Student: The target is an LTXXQ motif family protein from Flavobacterium.

Target sequence: MKKFIALFFMIVSFSVAANAQDRQKEIAKKVQNDITALTAYIPLSDTQKVAIEKGLVMKHQNLSPELSEARKKELVKVVDHYLRAPLTQAQLQKLDANPKLVKQLVSE

Starting binder: SDEEREELRIQLLVIVFDLRASKWQIRAAERELDPGDPESAAELRALRAEYRAIQRQERAVERALRAVQ

Computed backbone of the complex, before any changes:
């Protein structure tokens, strides 16, 4: 009896940990793709990159097809703040010259 | 130095954004609750109190951020 219960918990625990790890890897990949696209266009300091990455993590953690339009607009606004606030005026001017990239970073 | 000031500014910005993200999560949790259910009503009151506490912290950090800029 204890043997089957322990095996069941081990299998369930392993499956939950593996699924969580797979989701984190997928989020990290999407964040890395976003950062790569941004830095190819606008060089960032390490401090700016770390700050912007927090917003990108939040975006990919919470963006889903089930999100209402109202909640999506709020999320996009938060992500937009993470993206823009660390940047200099010169970087912001260059960013705004590429609205396709902005849309990708804050809403996709 | 200018580098130290810029790093402090960005650190304070990150704290502000983390507080704003927490506010967003609290609003999302509120939307899942039925105010007509007595157990949900108590949880709603707790969430609203936490939201107000986060707002106070956000305003304090925003003041610190303006002082650095």
């Amino acid at each position: 009896m204890k043997k089957f219960i322990a095996l069941f918990f081990m299998i369930v625990s392993f499956s939950v940990a593996a699924n969580a790890q797979d989701r984190q890897k997928e989020i990290a990949k999407k964040v890395q793709n976003d950062i790569t696209a941004l830095t190819a266009y606008i060089p960032l300091s390490d401090t700016q990159k770390v700050a912007i990455e927090k917003g990108l993590v939040m975006k990919h953690q919470n963006l889903s097809p089930e999100l209402s339009e109202a909640r999506k607009k709020e999320l996009v606004k938060v992500v937009d703040h993470y993206l823009r606030a660390p940047l200099t005026q010169a970087q912001l001017q260059k960013l705004d010259a590429n609205p396709k990239l902005v849309k990708q970073l804050v809403s996709e | 130095s200018d580098e130290e000031r810029e790093e402090l500014r960005i650190q304070l910005l990150v704290i502000v954004f983390d507080l704003r993200a927490s506010k967003w999560q609290i609003r999302a949790a509120e939307r899942e609750l039925d105010p007509g259910d007595p157990e949900s009503a108590a949880e709603l009151r707790a969430l609203r109190a936490e939201y107000r506490a986060i707002q106070r912290q956000e305003r304090a950090v925003e003041r610190a951020l303006r002082a650095v800029q």

Tutor: All structures and effects on binding here are a model's predictions, not measurements.

Student: Evaluate R20H: better binder, worse binder, or equivalent?

Tutor: A far better binder, by prediction. The starting design has no reliable placement, whereas His20 rests against the target's Val78 and Tyr82 and hydrogen-bonds to Tyr82. A compact polar ring may suit this patch better than a long, charged arginine. This becomes the reference, the design we build on.

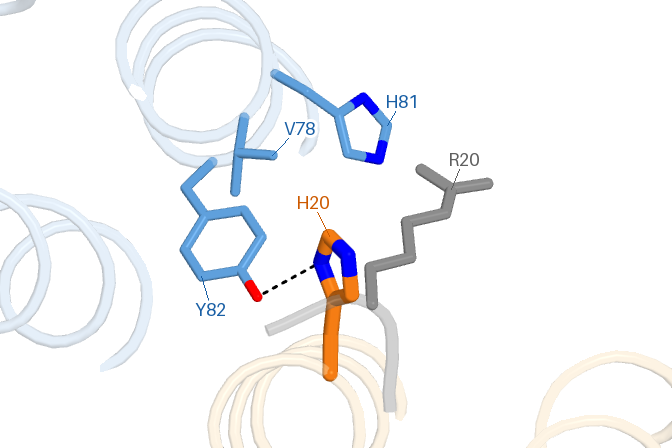
R20H, with the old side chain gray, the new one orange, and target residues Val78, His81 and Tyr82 blue. Dashes in these pictures mark polar contacts in a single prediction; the text counts only contacts that most of the models share.

Student: Is V14L predicted to strengthen or weaken binding?

Tutor: To weaken it greatly. Binder Val14 sits against the target's Val50 and Ala51, and with leucine no convincing complex forms. There may be no room for a longer side chain, so valine stays.

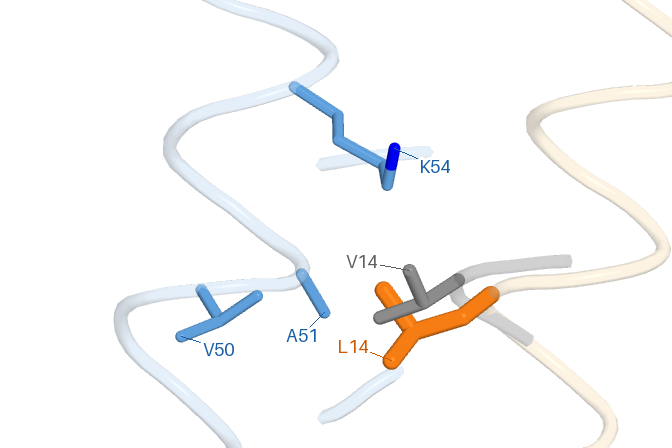
V14L beside target Val50, Ala51 and Lys54.

Student: How does E6W compare with the reference in predicted affinity?

Tutor: It falls far short. Binder Glu6 only grazes target Pro86, yet tryptophan leaves the binder without a dependable position. That faint contact doesn't explain the loss.

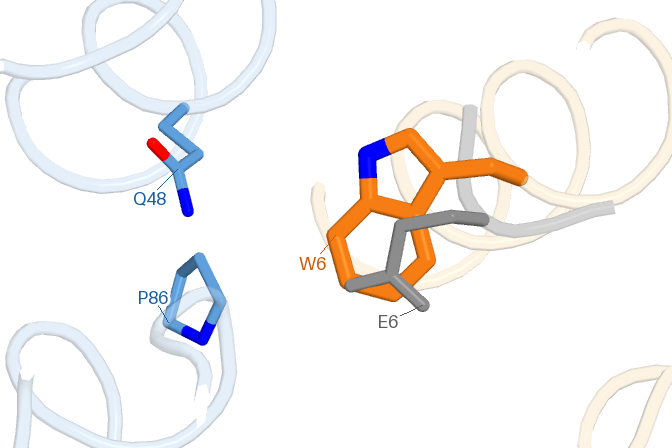
E6W laid onto the earlier design's pose, near target Gln48 and Pro86.

Student: Say what R9E/L13M/F17M does to the interaction.

Tutor: It loosens the modelled interaction severely. In the reference, binder Arg9 hydrogen-bonds to the backbone of target Ala85 and Pro86, and Leu13 leans on both. Binder Phe17 meets target Ala51, Lys54 and Tyr82. The variant has no trustworthy placement, and no single substitution can be blamed.

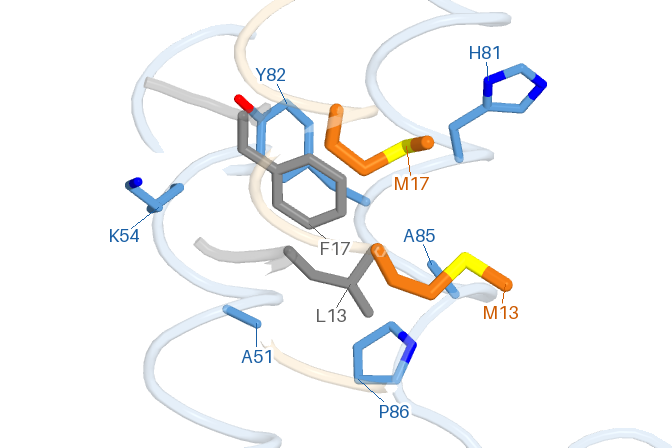
F17M and L13M near target Lys54, Tyr82, Ala85 and Pro86.

Student: Would F17V be a gain or a loss?

Tutor: A predicted gain, and the new reference. Valine keeps contact with target Lys54 and Tyr82, giving up Ala51 and a backbone hydrogen bond to Tyr82. Binder Val14, Val16 and His20 now reach target Lys54, Tyr82 and Met58, respectively, though some other contacts go. The smaller side chain may let its neighbours settle closer.

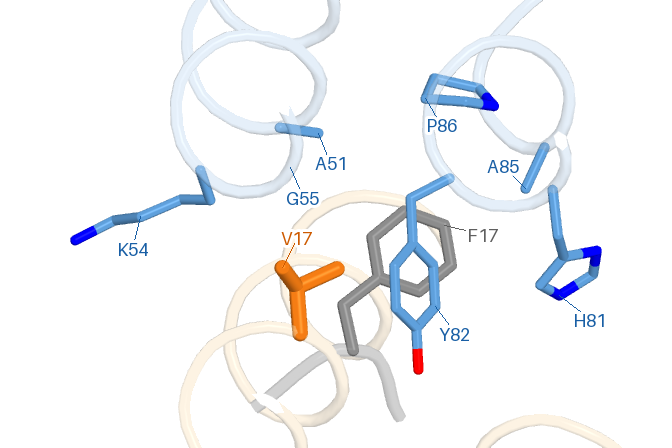
F17V among target Ala51, Lys54 and Tyr82.

Student: Does V17E leave the target bound more firmly?

Tutor: No, less firmly in the model, so Val17 stays. Glutamate hydrogen-bonds to target His81 but leaves Lys54, and the binder shifts, losing its Arg9 bond to target Ala85 and its Leu13 contact with Pro86. The new polar contacts apparently don't repay that displacement.

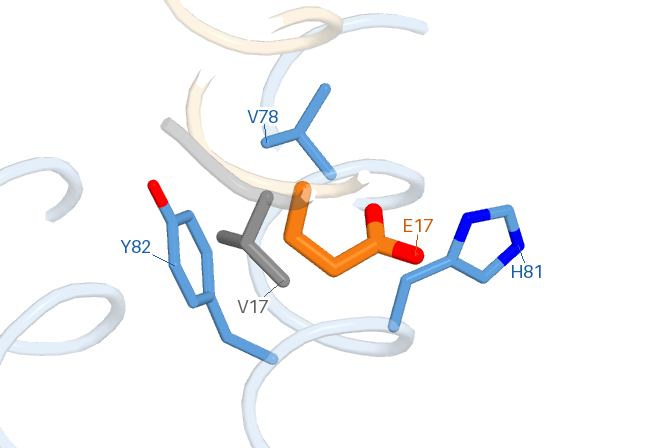
V17E, with the old binder laid onto the new pose, near target Val78, His81 and Tyr82.

Student: Is I10T/L13Y/V17F/R31A better, worse, or equivalent?

Tutor: Far worse, as computed, with no credible docking. It replaces three nonpolar binder contacts together: Ile10 on target Thr47, Leu13 on Ala85 and Pro86, and Val17 on Lys54 and Tyr82. Their effects can't be separated from that of losing binder Arg31.

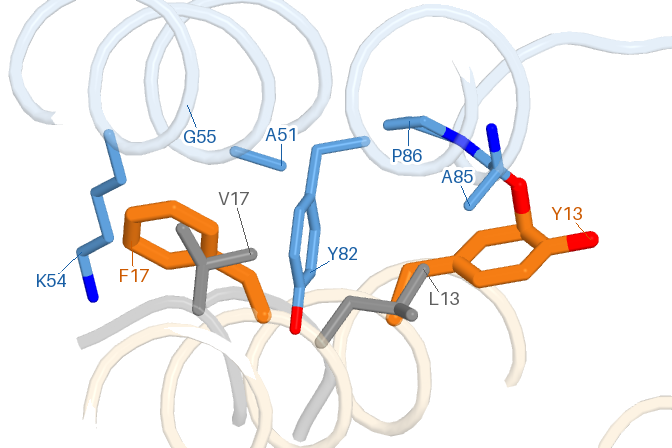
V17F and L13Y near target Lys54, Tyr82, Ala85 and Pro86.

Student: Should I expect I10A to strengthen or weaken binding?

Tutor: Expect it to weaken sharply, so Ile10 stays. Alanine still touches target Thr47, while binder His20 loses target Met58 and other contacts appear farther along the helix. Isoleucine's bulk probably matters, though these changes hardly explain so large a drop.

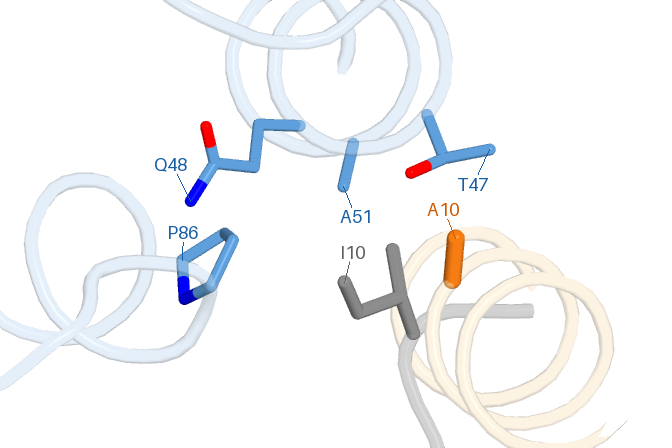
I10A beside target Thr47, Gln48 and Pro86.

Student: How does V17L/D18L/A21L compare with the reference?

Tutor: Its predicted affinity is far lower, and its placement uncertain. Binder Asp18 can no longer form its salt bridge with target Lys54. Leucines might also crowd the spots where binder Val17 meets target Tyr82 and Ala21 meets Met58, but the round isolates no cause.

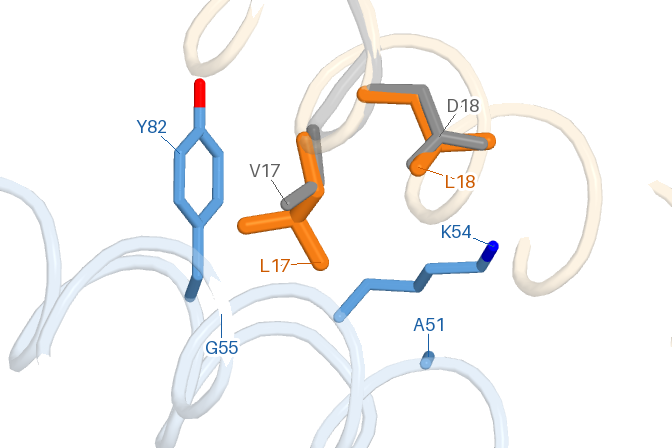
V17L and D18L laid onto the earlier design's pose, near target Lys54 and Tyr82.

Student: What does R31Q do to the interaction?

Tutor: It loosens it greatly in the prediction, so Arg31 stays. That binder arginine lies near target Arg71, and removing a like charge would ordinarily seem helpful. Glutamine only brushes Arg71, while binder Arg27 now sits near it instead. The contacts offer no clear explanation.

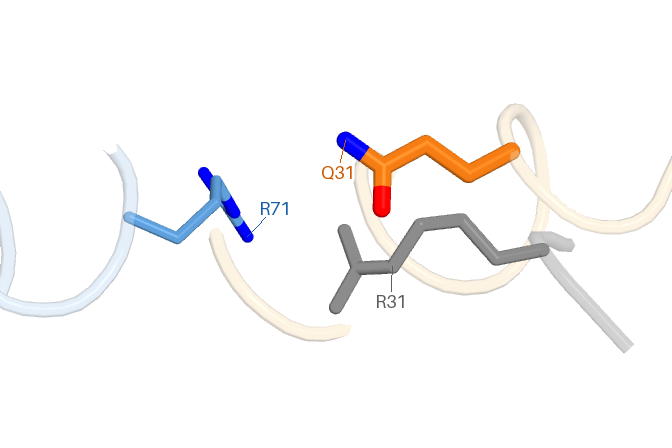
R31Q beside target Arg71.

Student: Would V14G/Q25P/A28G be a gain or a loss?

Tutor: A computed gain, and all three carry forward. The new residues scarcely touch the target, and position 14 gives up its packing on target Val50, Ala51 and Lys54. However, binder Glu7 gains a hydrogen bond to target Thr47, and Ile10 adds Gln48 and Pro86. Glycine and proline usually destabilize helices, but together they may let this one adjust its fit.

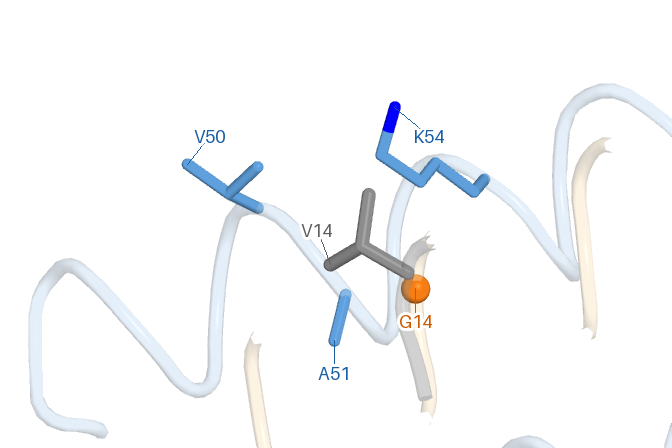
V14G beside target Val50, Ala51 and Lys54.

Student: I'm curious whether V16L/L19F/S22E/W24Y holds the target more firmly.

Tutor: Yes, more firmly by prediction, making it the reference. Like tryptophan, binder Tyr24 nestles among target Met58, Asn62, Arg71, Glu74 and Leu75, but it adds hydrogen bonds with Arg71. Binder Leu16 keeps the contact with target Tyr82, while Phe19 and Glu22 make no lasting contact. Tyrosine is a plausible contributor, though it isn't tested alone.

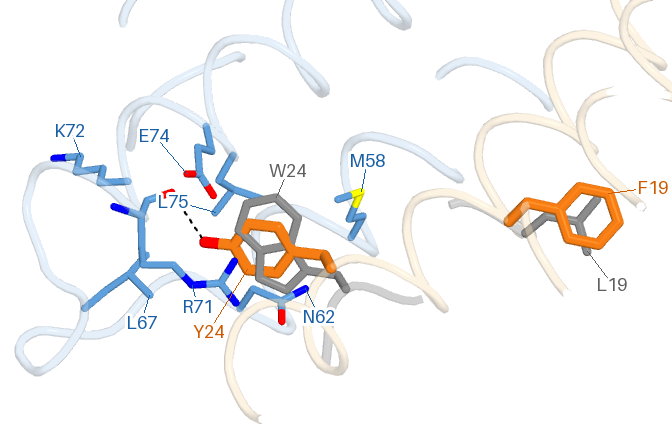
W24Y and L19F, with target Met58, Asn62, Arg71, Glu74 and Leu75.

Student: Evaluate L16F: better, worse, or equivalent?

Tutor: A far worse binder in the model. Phenylalanine still meets target Tyr82, but the binder moves: its His20 loses target Met58, and its Tyr24 loses packing and a hydrogen bond with Arg71. The ring may be too bulky here.

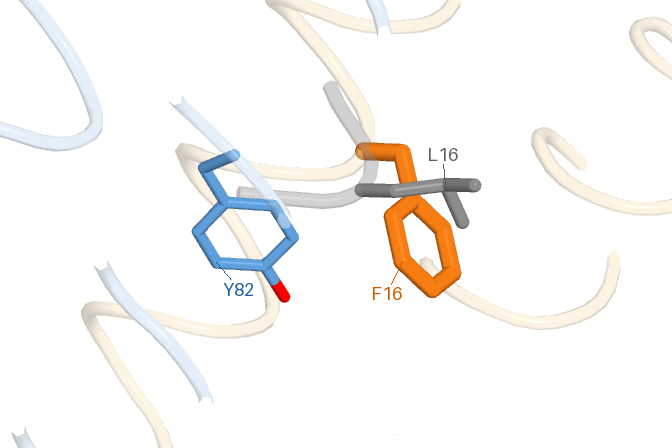
L16F beside target Tyr82.

Student: Is L16E/Y24E/R27P predicted to strengthen or weaken binding?

Tutor: To weaken it greatly. Binder Glu24 merely skims target Asn62, and Pro27 makes no stable contact. Binder Glu16 hydrogen-bonds to target Tyr82, but His20 loses its hold on that ring. Two anchors seem to suffer at once.

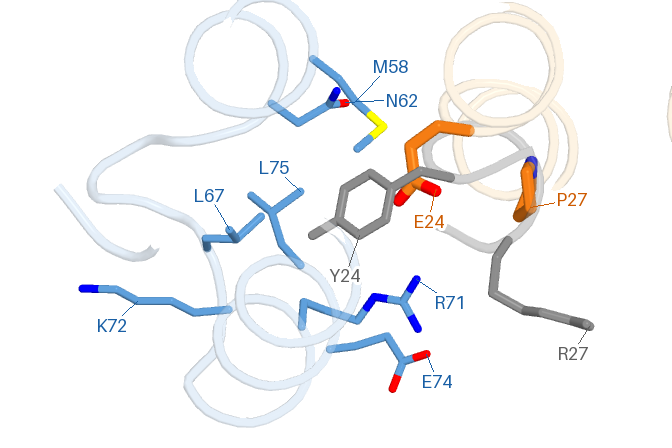
Y24E and R27P near target Met58, Asn62 and Arg71.

Student: How does Y24L compare in affinity?

Tutor: It is predicted to fall short of the reference. Leucine retains target Met58 and Asn62 but loses Arg71, Glu74 and Leu75. The reference's salt bridge from binder Arg31 to target Glu74 also goes. This site seems to reward an aromatic residue's reach.

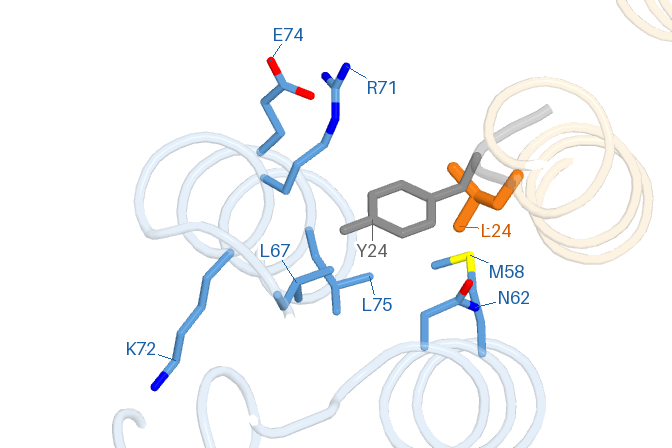
Y24L among target Met58, Asn62, Arg71, Glu74 and Leu75.

Student: Say what D18Q does to the interaction.

Tutor: Nothing notable; the modelled interaction holds, and the reference keeps Asp18. Glutamine lies against target Lys54 without the salt bridge, which suggests the charge is dispensable. Binder His20 also loses its contact with target Met58 and its hydrogen bond to Tyr82, at little apparent cost.

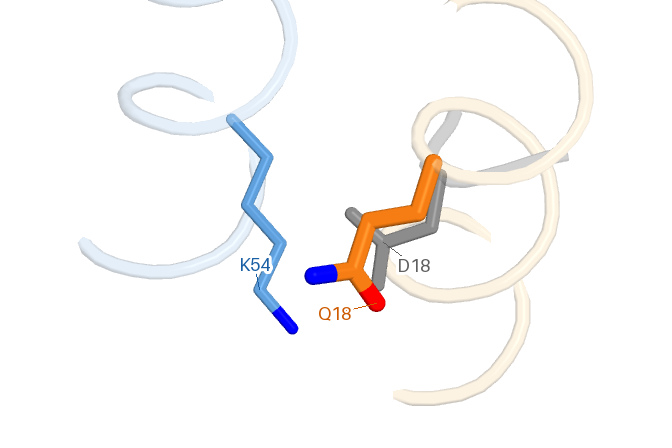
D18Q beside target Lys54.

Student: Which design comes out best overall?

Tutor: The one carrying V14G/V16L/F17V/L19F/R20H/S22E/W24Y/Q25P/A28G. It is predicted to bind far better than the start, with a confidently modelled interface.

Final binder: SDEEREELRIQLLGILVDFHAEKYPIRGAERELDPGDPESAAELRALRAEYRAIQRQERAVERALRAVQ

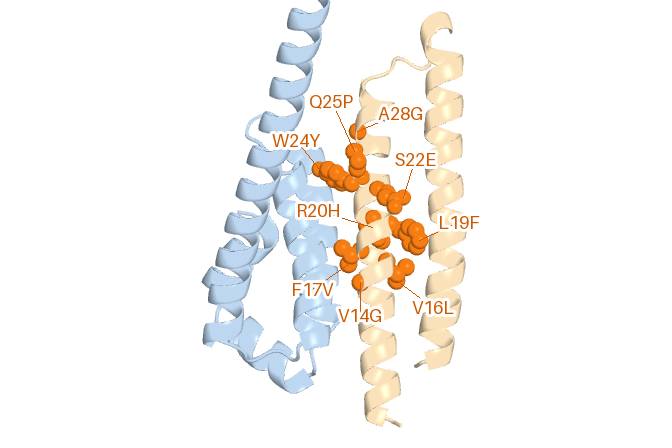
The final complex, with the target pale blue, the binder pale orange, and side chains that differ from the start as orange spheres.

Student: What does this target want from a binder?

Tutor: The predictions favor one helix with a nonpolar stripe: Ile10 against target Thr47, Gln48 and Pro86, Leu13 against Ala85 and Pro86, and medium-sized Leu16 and Val17 against Tyr82. Farther along, they favor rings that can hydrogen-bond: binder His20 at target Tyr82, and Tyr24 spanning target Met58, Arg71 and Leu75, with small Ala21 alongside.

Around these sit polar contacts from binder Glu7, Arg9, Asp18 and Arg31 to target Thr47, Ala85, Lys54 and Glu74, respectively. Glutamine is tolerated at binder position 18 but disfavored at 31. The predictions also argue against extra bulk at 14, phenylalanine at 16 or 17, glutamate at 17, tryptophan at 6, and trimming Ile10 or Tyr24.